A binder for this site has to cover an exposed, largely hydrophobic helix face while also dealing with the charged groups beside it, where a cluster of carboxylates lies close to a lysine. The target is a response regulator transcription factor from Alphaproteobacteria, possibly just one domain of it, and the binder is a 65-residue helical minibinder. All structures here are computed, so every effect on binding is a prediction rather than a measurement.

Target sequence: MSVLSPSPSTIVLVEDDEAVRSALTFTLQLEGWTVIGLASGEALLEMALPAGPTCLVLDQLLEGISGLDALSALRERAVTAPAILITTHPPAAVRRRARSLGATLIEKPLLSDRLLATIRRDLAA

Starting binder: MEAIEELYRINMERAQAYAEILREFPDRSSPSVRRLHRILRILARVNMRLAQAFAEIRREARRRQ

Here is the predicted structure of the unmutated complex.
Amino acid sequence: MSVLSPSPSTIVLVEDDEAVRSALTFTLQLEGWTVIGLASGEALLEMALPAGPTCLVLDQLLEGISGLDALSALRERAVTAPAILITTHPPAAVRRRARSLGATLIEKPLLSDRLLATIRRDLAA
Amino acid sequence: MEAIEELYRINMERAQAYAEILREFPDRSSPSVRRLHRILRILARVNMRLAQAFAEIRREARRRQ
């Protein structure tokens, strides 16, 4: 790894609503990250993750498999990329499962800088 | 519902305009330019937070059907 290799870190965002996905993609791009936006958990499981530093941002409620189902499948493939789960009013079972899969859980609405700060921390580690 | 969609678009358009300015003036060597850059980033973030909120309201309304 070269100290002079300034490849931007990549955010893989999974969000099925096009308007929500567009707004989040723009927000993340403004911070300087490369963003790959996907409409489904299935699309996430079909892609090859980028080679450089990568953070996953997953909506839990998706039309197909859930964000945590997708993350679970990736963890079974030994994918260790940091993951952030975004969701509304998560029940205790969702909170426990996110913790067991090593995902940071952030509750909607995303009105604070918590998402951006978490991404920065995860990519710096 | 029509108002929610309009507010989403307005906030997206404003944020895009601020981001365009940030791209066109990337040099931050001047204190005045750094201050403008900070202000435009704050404004873009506020507009994006509002756009996200309006998009979620629309999505939740559709899911209630």

The binder's first helix lies against target A19, S22, A23 and F26. Its second helix runs from target L30 and E31, past A23 and L24, to the acidic E15, D16, D17 and D59. Each mutant is built on the running best and compared with it, and mutations always refer to the binder.

We begin with E56R. Binder E56, on the second helix, rests against target V20 and forms a salt bridge with target K108, although it is also near the like-charged E15. The mutation is predicted to impair binding severely. No reliable bound arrangement emerges, so there are no new contacts to read. Plausibly, putting a positive charge beside K108 costs more than escaping E15 gains.

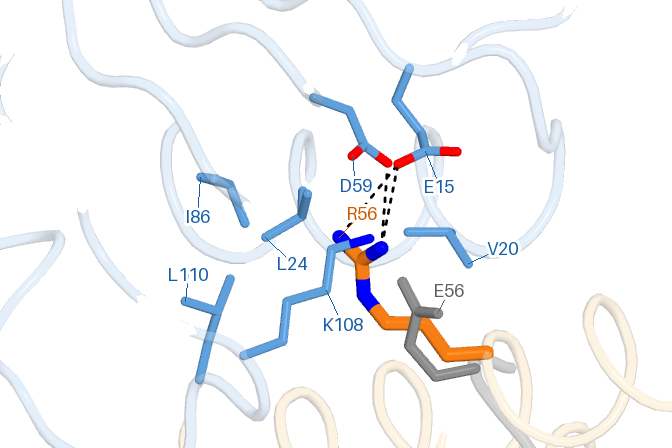
E56R near target E15, V20 and K108, with the old side chain in gray, the new one in orange and target residues in blue. These views use one predicted model apiece and draw its polar contacts as dashes; only those that persist from model to model count as bonds in the text.

E56A trims the same glutamate, with its V20 and K108 contacts, to a methyl group. This mutant ranks far worse, and again the model cannot place the binder with confidence. Alanine brings no repelling charge, which suggests that the glutamate's own interactions are needed. The starting design remains the running best.

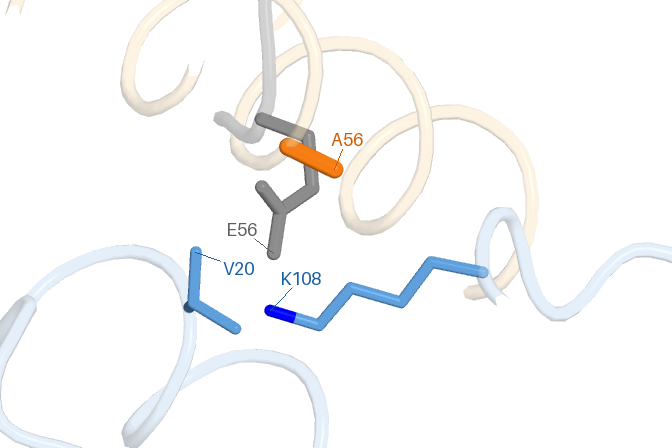
E56A with target V20 and K108.

A19R changes a first-helix alanine that touches target F26. The predicted effect is positive. The arginine keeps that contact and also reaches target L30, probably because its long aliphatic stem can cover exposed hydrophobic surface while the charged tip stays solvated. A19R is carried forward.

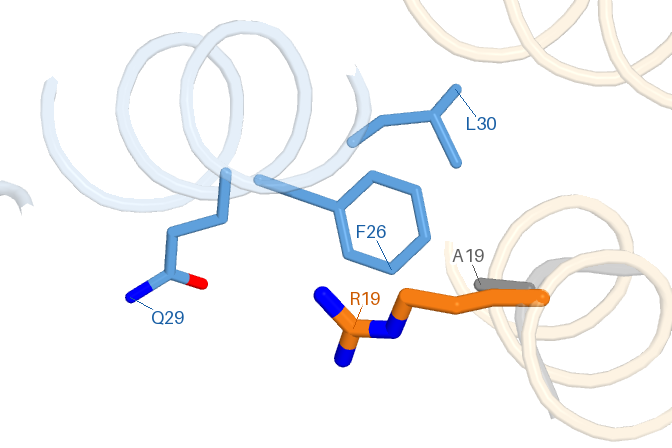
A19R beside target F26, Q29 and L30.

Next is Q52I, on the second helix, where the glutamine lies against target A23 and L24 and hydrogen-bonds to T27. The mutant comes out ahead in the prediction and becomes the running best. Isoleucine gives up the hydrogen bond but retains A23 and L24, and a nonpolar side chain likely suits those neighbors better than a partly buried amide. Elsewhere, binder R63 gains a hydrogen bond to the backbone of target L61, while binder R49 loses touch with target L111.

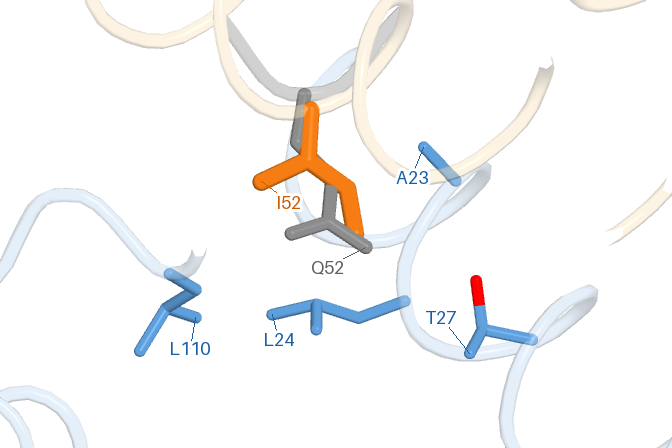
Q52I among target A23, L24, T27 and L110.

R58P replaces a second-helix arginine that forms a salt bridge with target D17. It ranks worse and is dropped. Proline makes no lasting contact with the target, and since it lacks a backbone NH, it may disturb the helix as well as remove the ion pair.

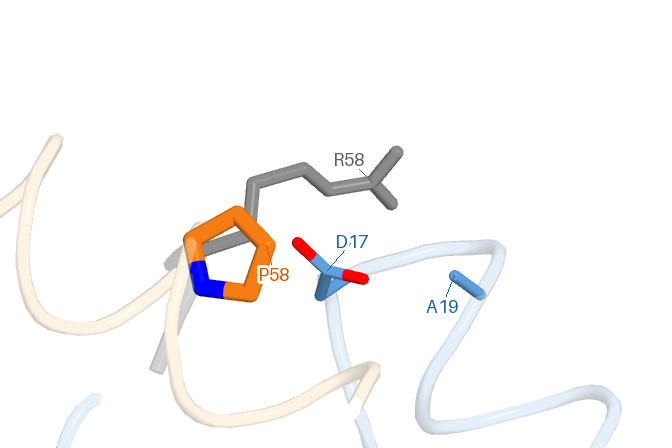
R58P near target D17 and A19.

A15F puts an aromatic ring where a small first-helix residue meets target F26. The predicted effect is strongly negative. The phenylalanine touches target A23 and F26, but the whole binder shifts. Binder Y18 now meets F26 while Q16 and M48 lose it, and binder M12 slides from target A23 toward E18 and A19. The ring seems too bulky for the original fit, so A15 stays.

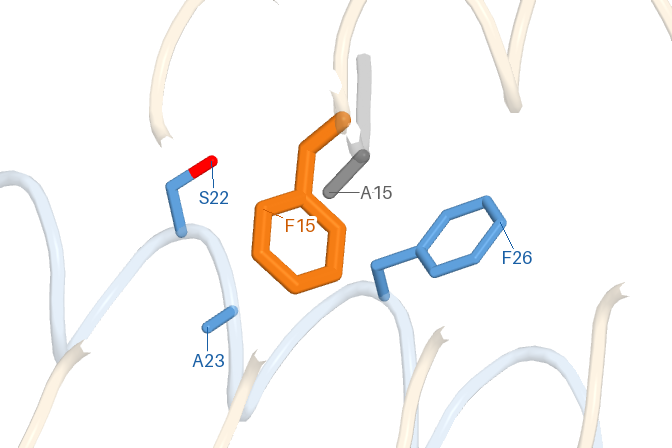
A15F with target S22, A23 and F26, the old binder overlaid on the new pose.

R49D reverses the charge of a second-helix residue that forms a salt bridge with target D113. The mutation is predicted to improve binding. The aspartate touches target L111 and hydrogen-bonds to both the side chain and backbone of S112, while binder R45 pairs with D113 and contacts L116. The hydrogen bond from binder R63 to target L61 disappears. A short carboxylate is a good acceptor for the groups exposed at the start of a helix, which may explain the gain. R49D joins the running best.

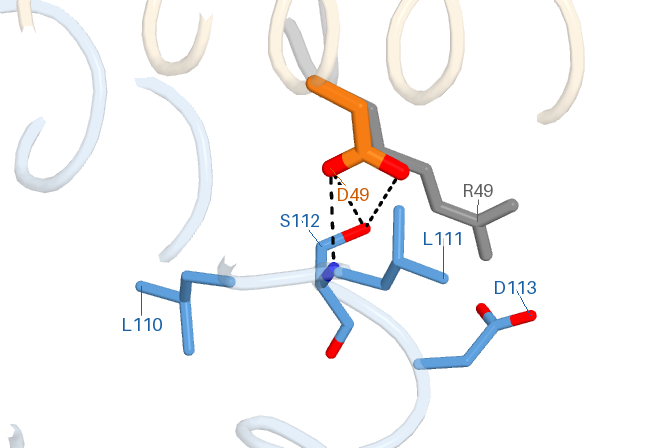
R49D beside target L110, L111, S112 and D113.

M48G removes a second-helix side chain that lies against target A23 and F26. The prediction is essentially unchanged. Glycine only grazes target A23, F26 and T27, binder A44 settles against target L30, and binder R41 and D49 lose their hydrogen bonds to the target backbone. The contacts do not explain why so large a deletion is tolerated. The running best keeps M48.

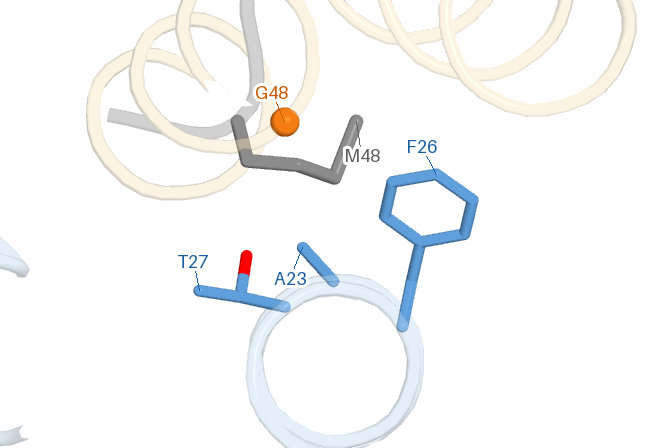
M48G facing target A23, F26 and T27.

The next mutant combines D49S, E56R and R63N, all on the second helix. The original residues engage target L111 and S112, V20 and K108, and L61, respectively. It comes out far behind in the prediction and is discarded. Binder S49 merely brushes target L110, N63 has no stable partner, and R56 still touches V20 but puts its charge beside K108. Binder R59 also loses target D59, though binder R41 gains a salt bridge with target E31. E56R is a likely contributor given its earlier result alone, but the effects cannot be separated here.

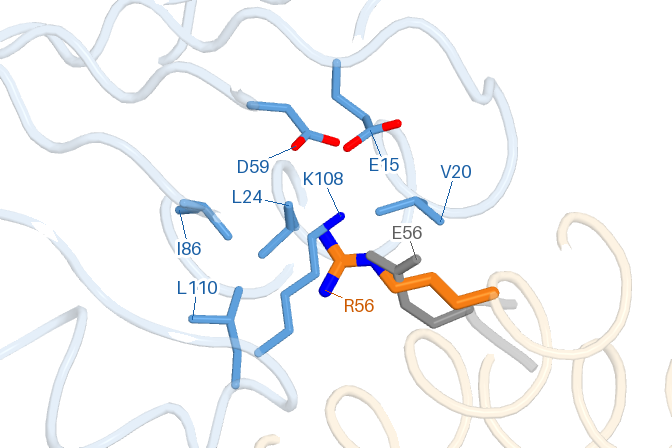
E56R in the combined mutant, near target E15, V20, D59 and K108.

R59Y changes the second-helix arginine that forms salt bridges with target E15, D16 and D59 and leans on D17, close to the like-charged K108. The predicted effect is negative. Tyrosine only skims D17. Binder E56 also loses target V20 and binder R63 loses target L61, while binder M48 picks up target T27. A neutral ring presumably cannot stand in for a cation among these carboxylates, and R59 is retained.

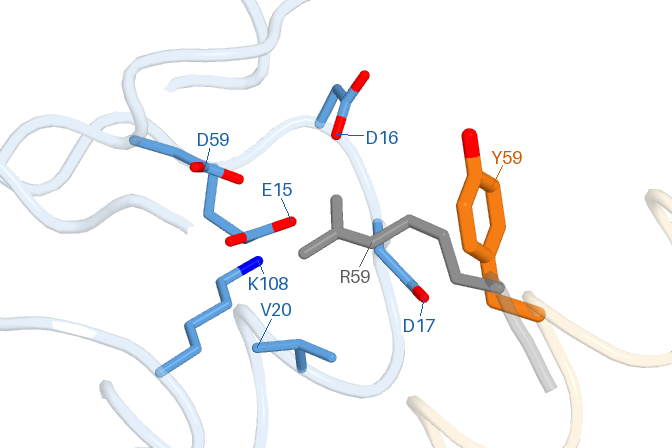
R59Y at target E15, D16, D17, D59 and K108.

Y8M, M12H and A44Y come together. On the first helix, Y8 rests on target A19 and hydrogen-bonds to its backbone, and M12 covers target S22 and A23. On the second, A44 lightly touches target L30. The mutant ranks far worse and is set aside, with no trustworthy model of the complex. Losing the tyrosine hydroxyl, making position 12 more polar or crowding position 44 could each be responsible.

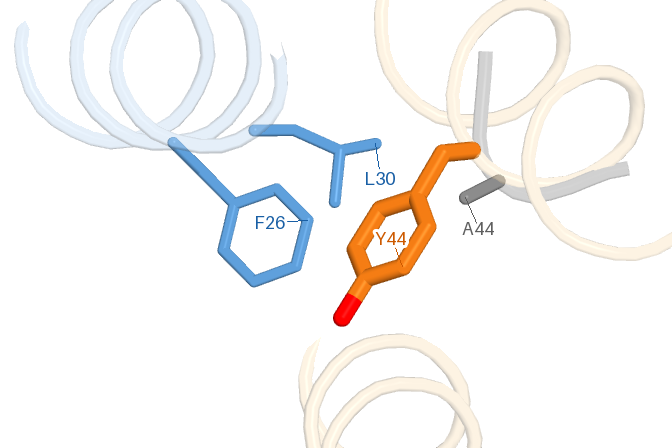
A44Y near target F26 and L30, with the mutant overlaid on the earlier design's pose.

V46A, A53Q and R59K all fall on the second helix. V46 and A53 have no consistent target contacts, whereas R59 engages the acidic cluster. The combination is predicted to improve binding, and all three mutations are carried forward. Binder K59 preserves the salt bridges with target E15, D16 and D59, A46 stays out of contact, and Q53 hydrogen-bonds to the backbone of target L110. That new bond is an appealing explanation, but no mutant isolates it.

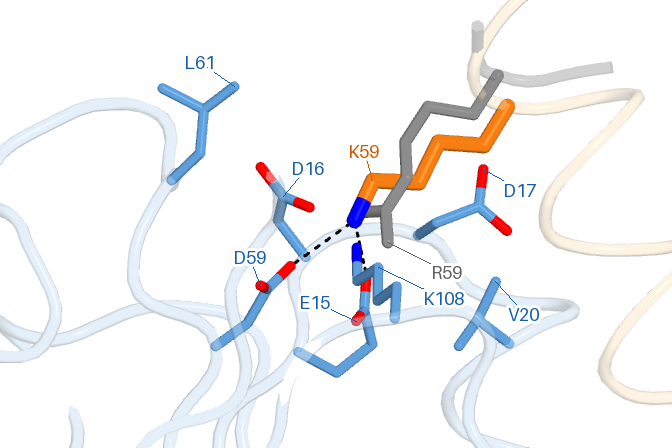
R59K among target E15, D16, D17, D59 and K108.

R58H revisits the arginine paired with target D17. It ranks about level with the running best and is not adopted. Histidine makes no persistent target contact, but binder R62, a helical turn away, takes over the salt bridge. This suggests that R58 is replaceable, and that proline's penalty may have come partly from its backbone.

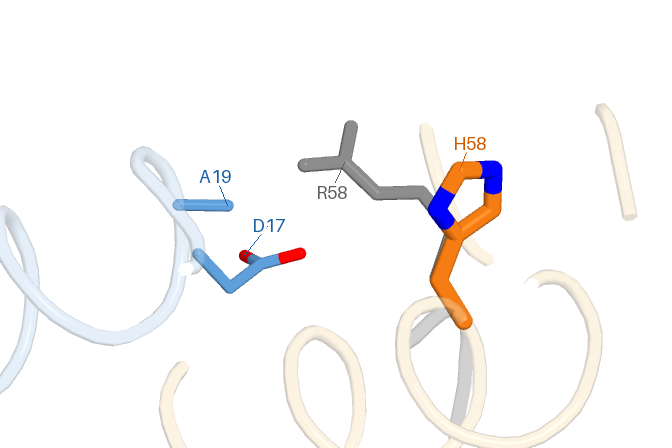
R58H near target D17 and A19.

Then come A44L, D49H and R63F, on the second helix. A44 grazes target L30, D49 hydrogen-bonds to target S112, and R63 at this stage touches target L61 and hydrogen-bonds to its backbone. The mutant comes out behind in the prediction and is dropped. Binder L44 contacts target F26 and L30, H49 meets L111, and F63 meets L61 and E63, while binder R62 pairs with target D17. However, the hydrogen bonds from positions 49 and 63 vanish, as do binder R41's bond to target L30 and R45's contact with target L116. The added packing apparently does not repay these losses, though no single mutation can be blamed.

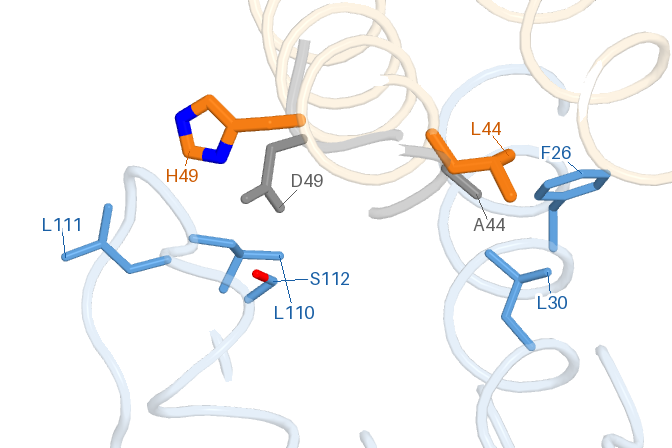
D49H and A44L with target F26, L30, L111 and S112.

E20A removes a first-helix charge that has no regular partner on the target. The predicted effect is neutral. Alanine makes no contact either, as fits a position outside the interface, and the running best stands.

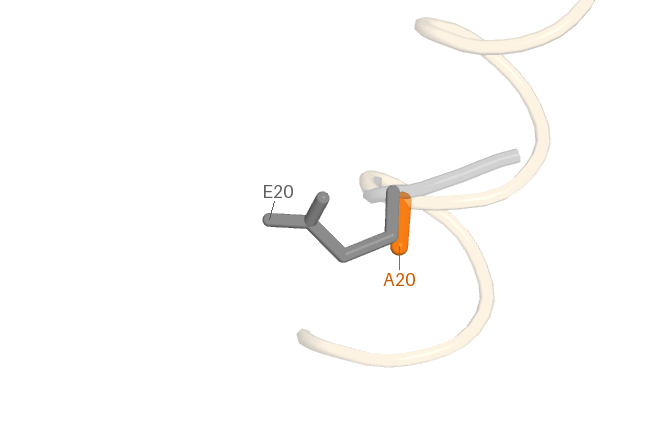
E20A, with no target residue close enough to be drawn.

A15K, R19L and Q53H alter the first-helix residues touching target F26 (and L30, for R19), along with the glutamine bonded to target L110. Together they are predicted to impair binding substantially, and they are not kept. The binder shifts: K15 touches target F26 and hydrogen-bonds to S22, L19 reaches only F26, and H53 has no lasting contact. Binder Y18 and A44 move onto target F26, but Y8 loses its hydrogen bond and M12 leaves target S22 and A23. The shift recalls A15F and hints at crowding at position 15, although the other mutations may contribute.

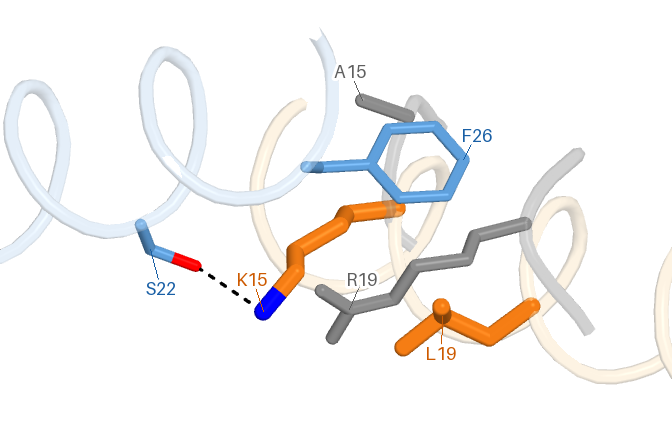
A15K and R19L with target S22 and F26, the old binder overlaid on the new pose.

R28L changes a binder loop residue with no sustained target contact. The mutant ranks about the same and is not taken up. Leucine likewise finds no partner, probably because the loop lies away from the site.

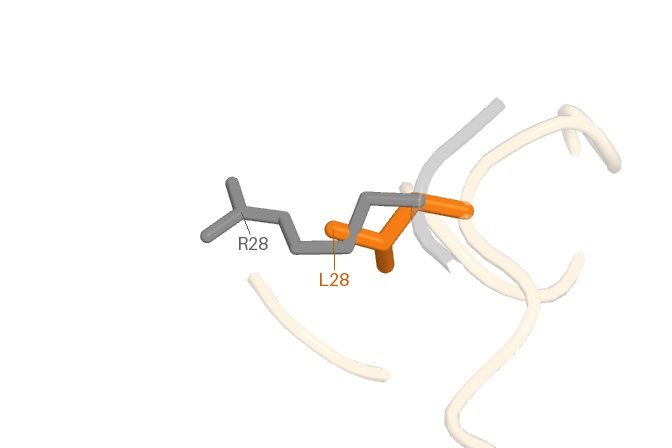
R28L, with no target residue near enough to be shown.

The best design overall carries A19R, V46A, R49D, Q52I, A53Q and R59K. It ranks far better than the start in the prediction, and its interface is modeled with confidence.

Final binder: MEAIEELYRINMERAQAYREILREFPDRSSPSVRRLHRILRILARANMDLAIQFAEIRKEARRRQ

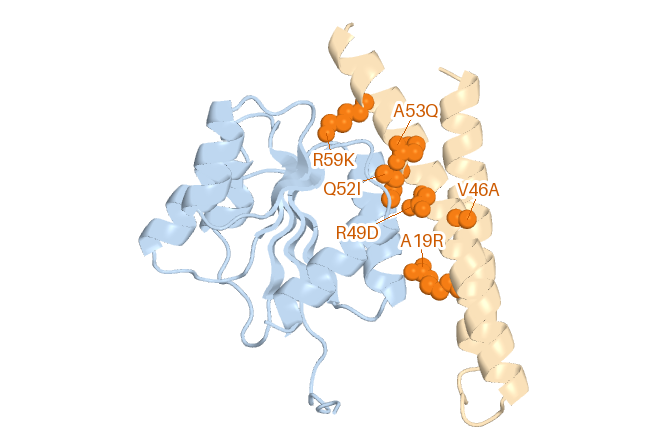
The final complex, with the target in pale blue, the binder in pale orange and side chains that differ from the start as orange spheres.

At this target's charged patch, the predictions favor a glutamate at binder position 56 for target K108, and a lysine or arginine at 59 for target E15, D16 and D59. Along the hydrophobic face they favor isoleucine at 52 against target A23 and L24, a small residue at 15 beside target F26, and a long side chain such as arginine at 19 to reach target L30. At 49 they prefer an aspartate that accepts hydrogen bonds from target S112. Binder Y8, M12 and Q53 also make contacts worth preserving, though the evidence for them comes only from combined mutants.

Binder positions 20 and 28 look permissive, and 48 and 58 tolerate at least some change. The predictions argue against removing or reversing the charge at 56, putting a neutral aromatic at 59, adding bulk at 15 or introducing proline at 58.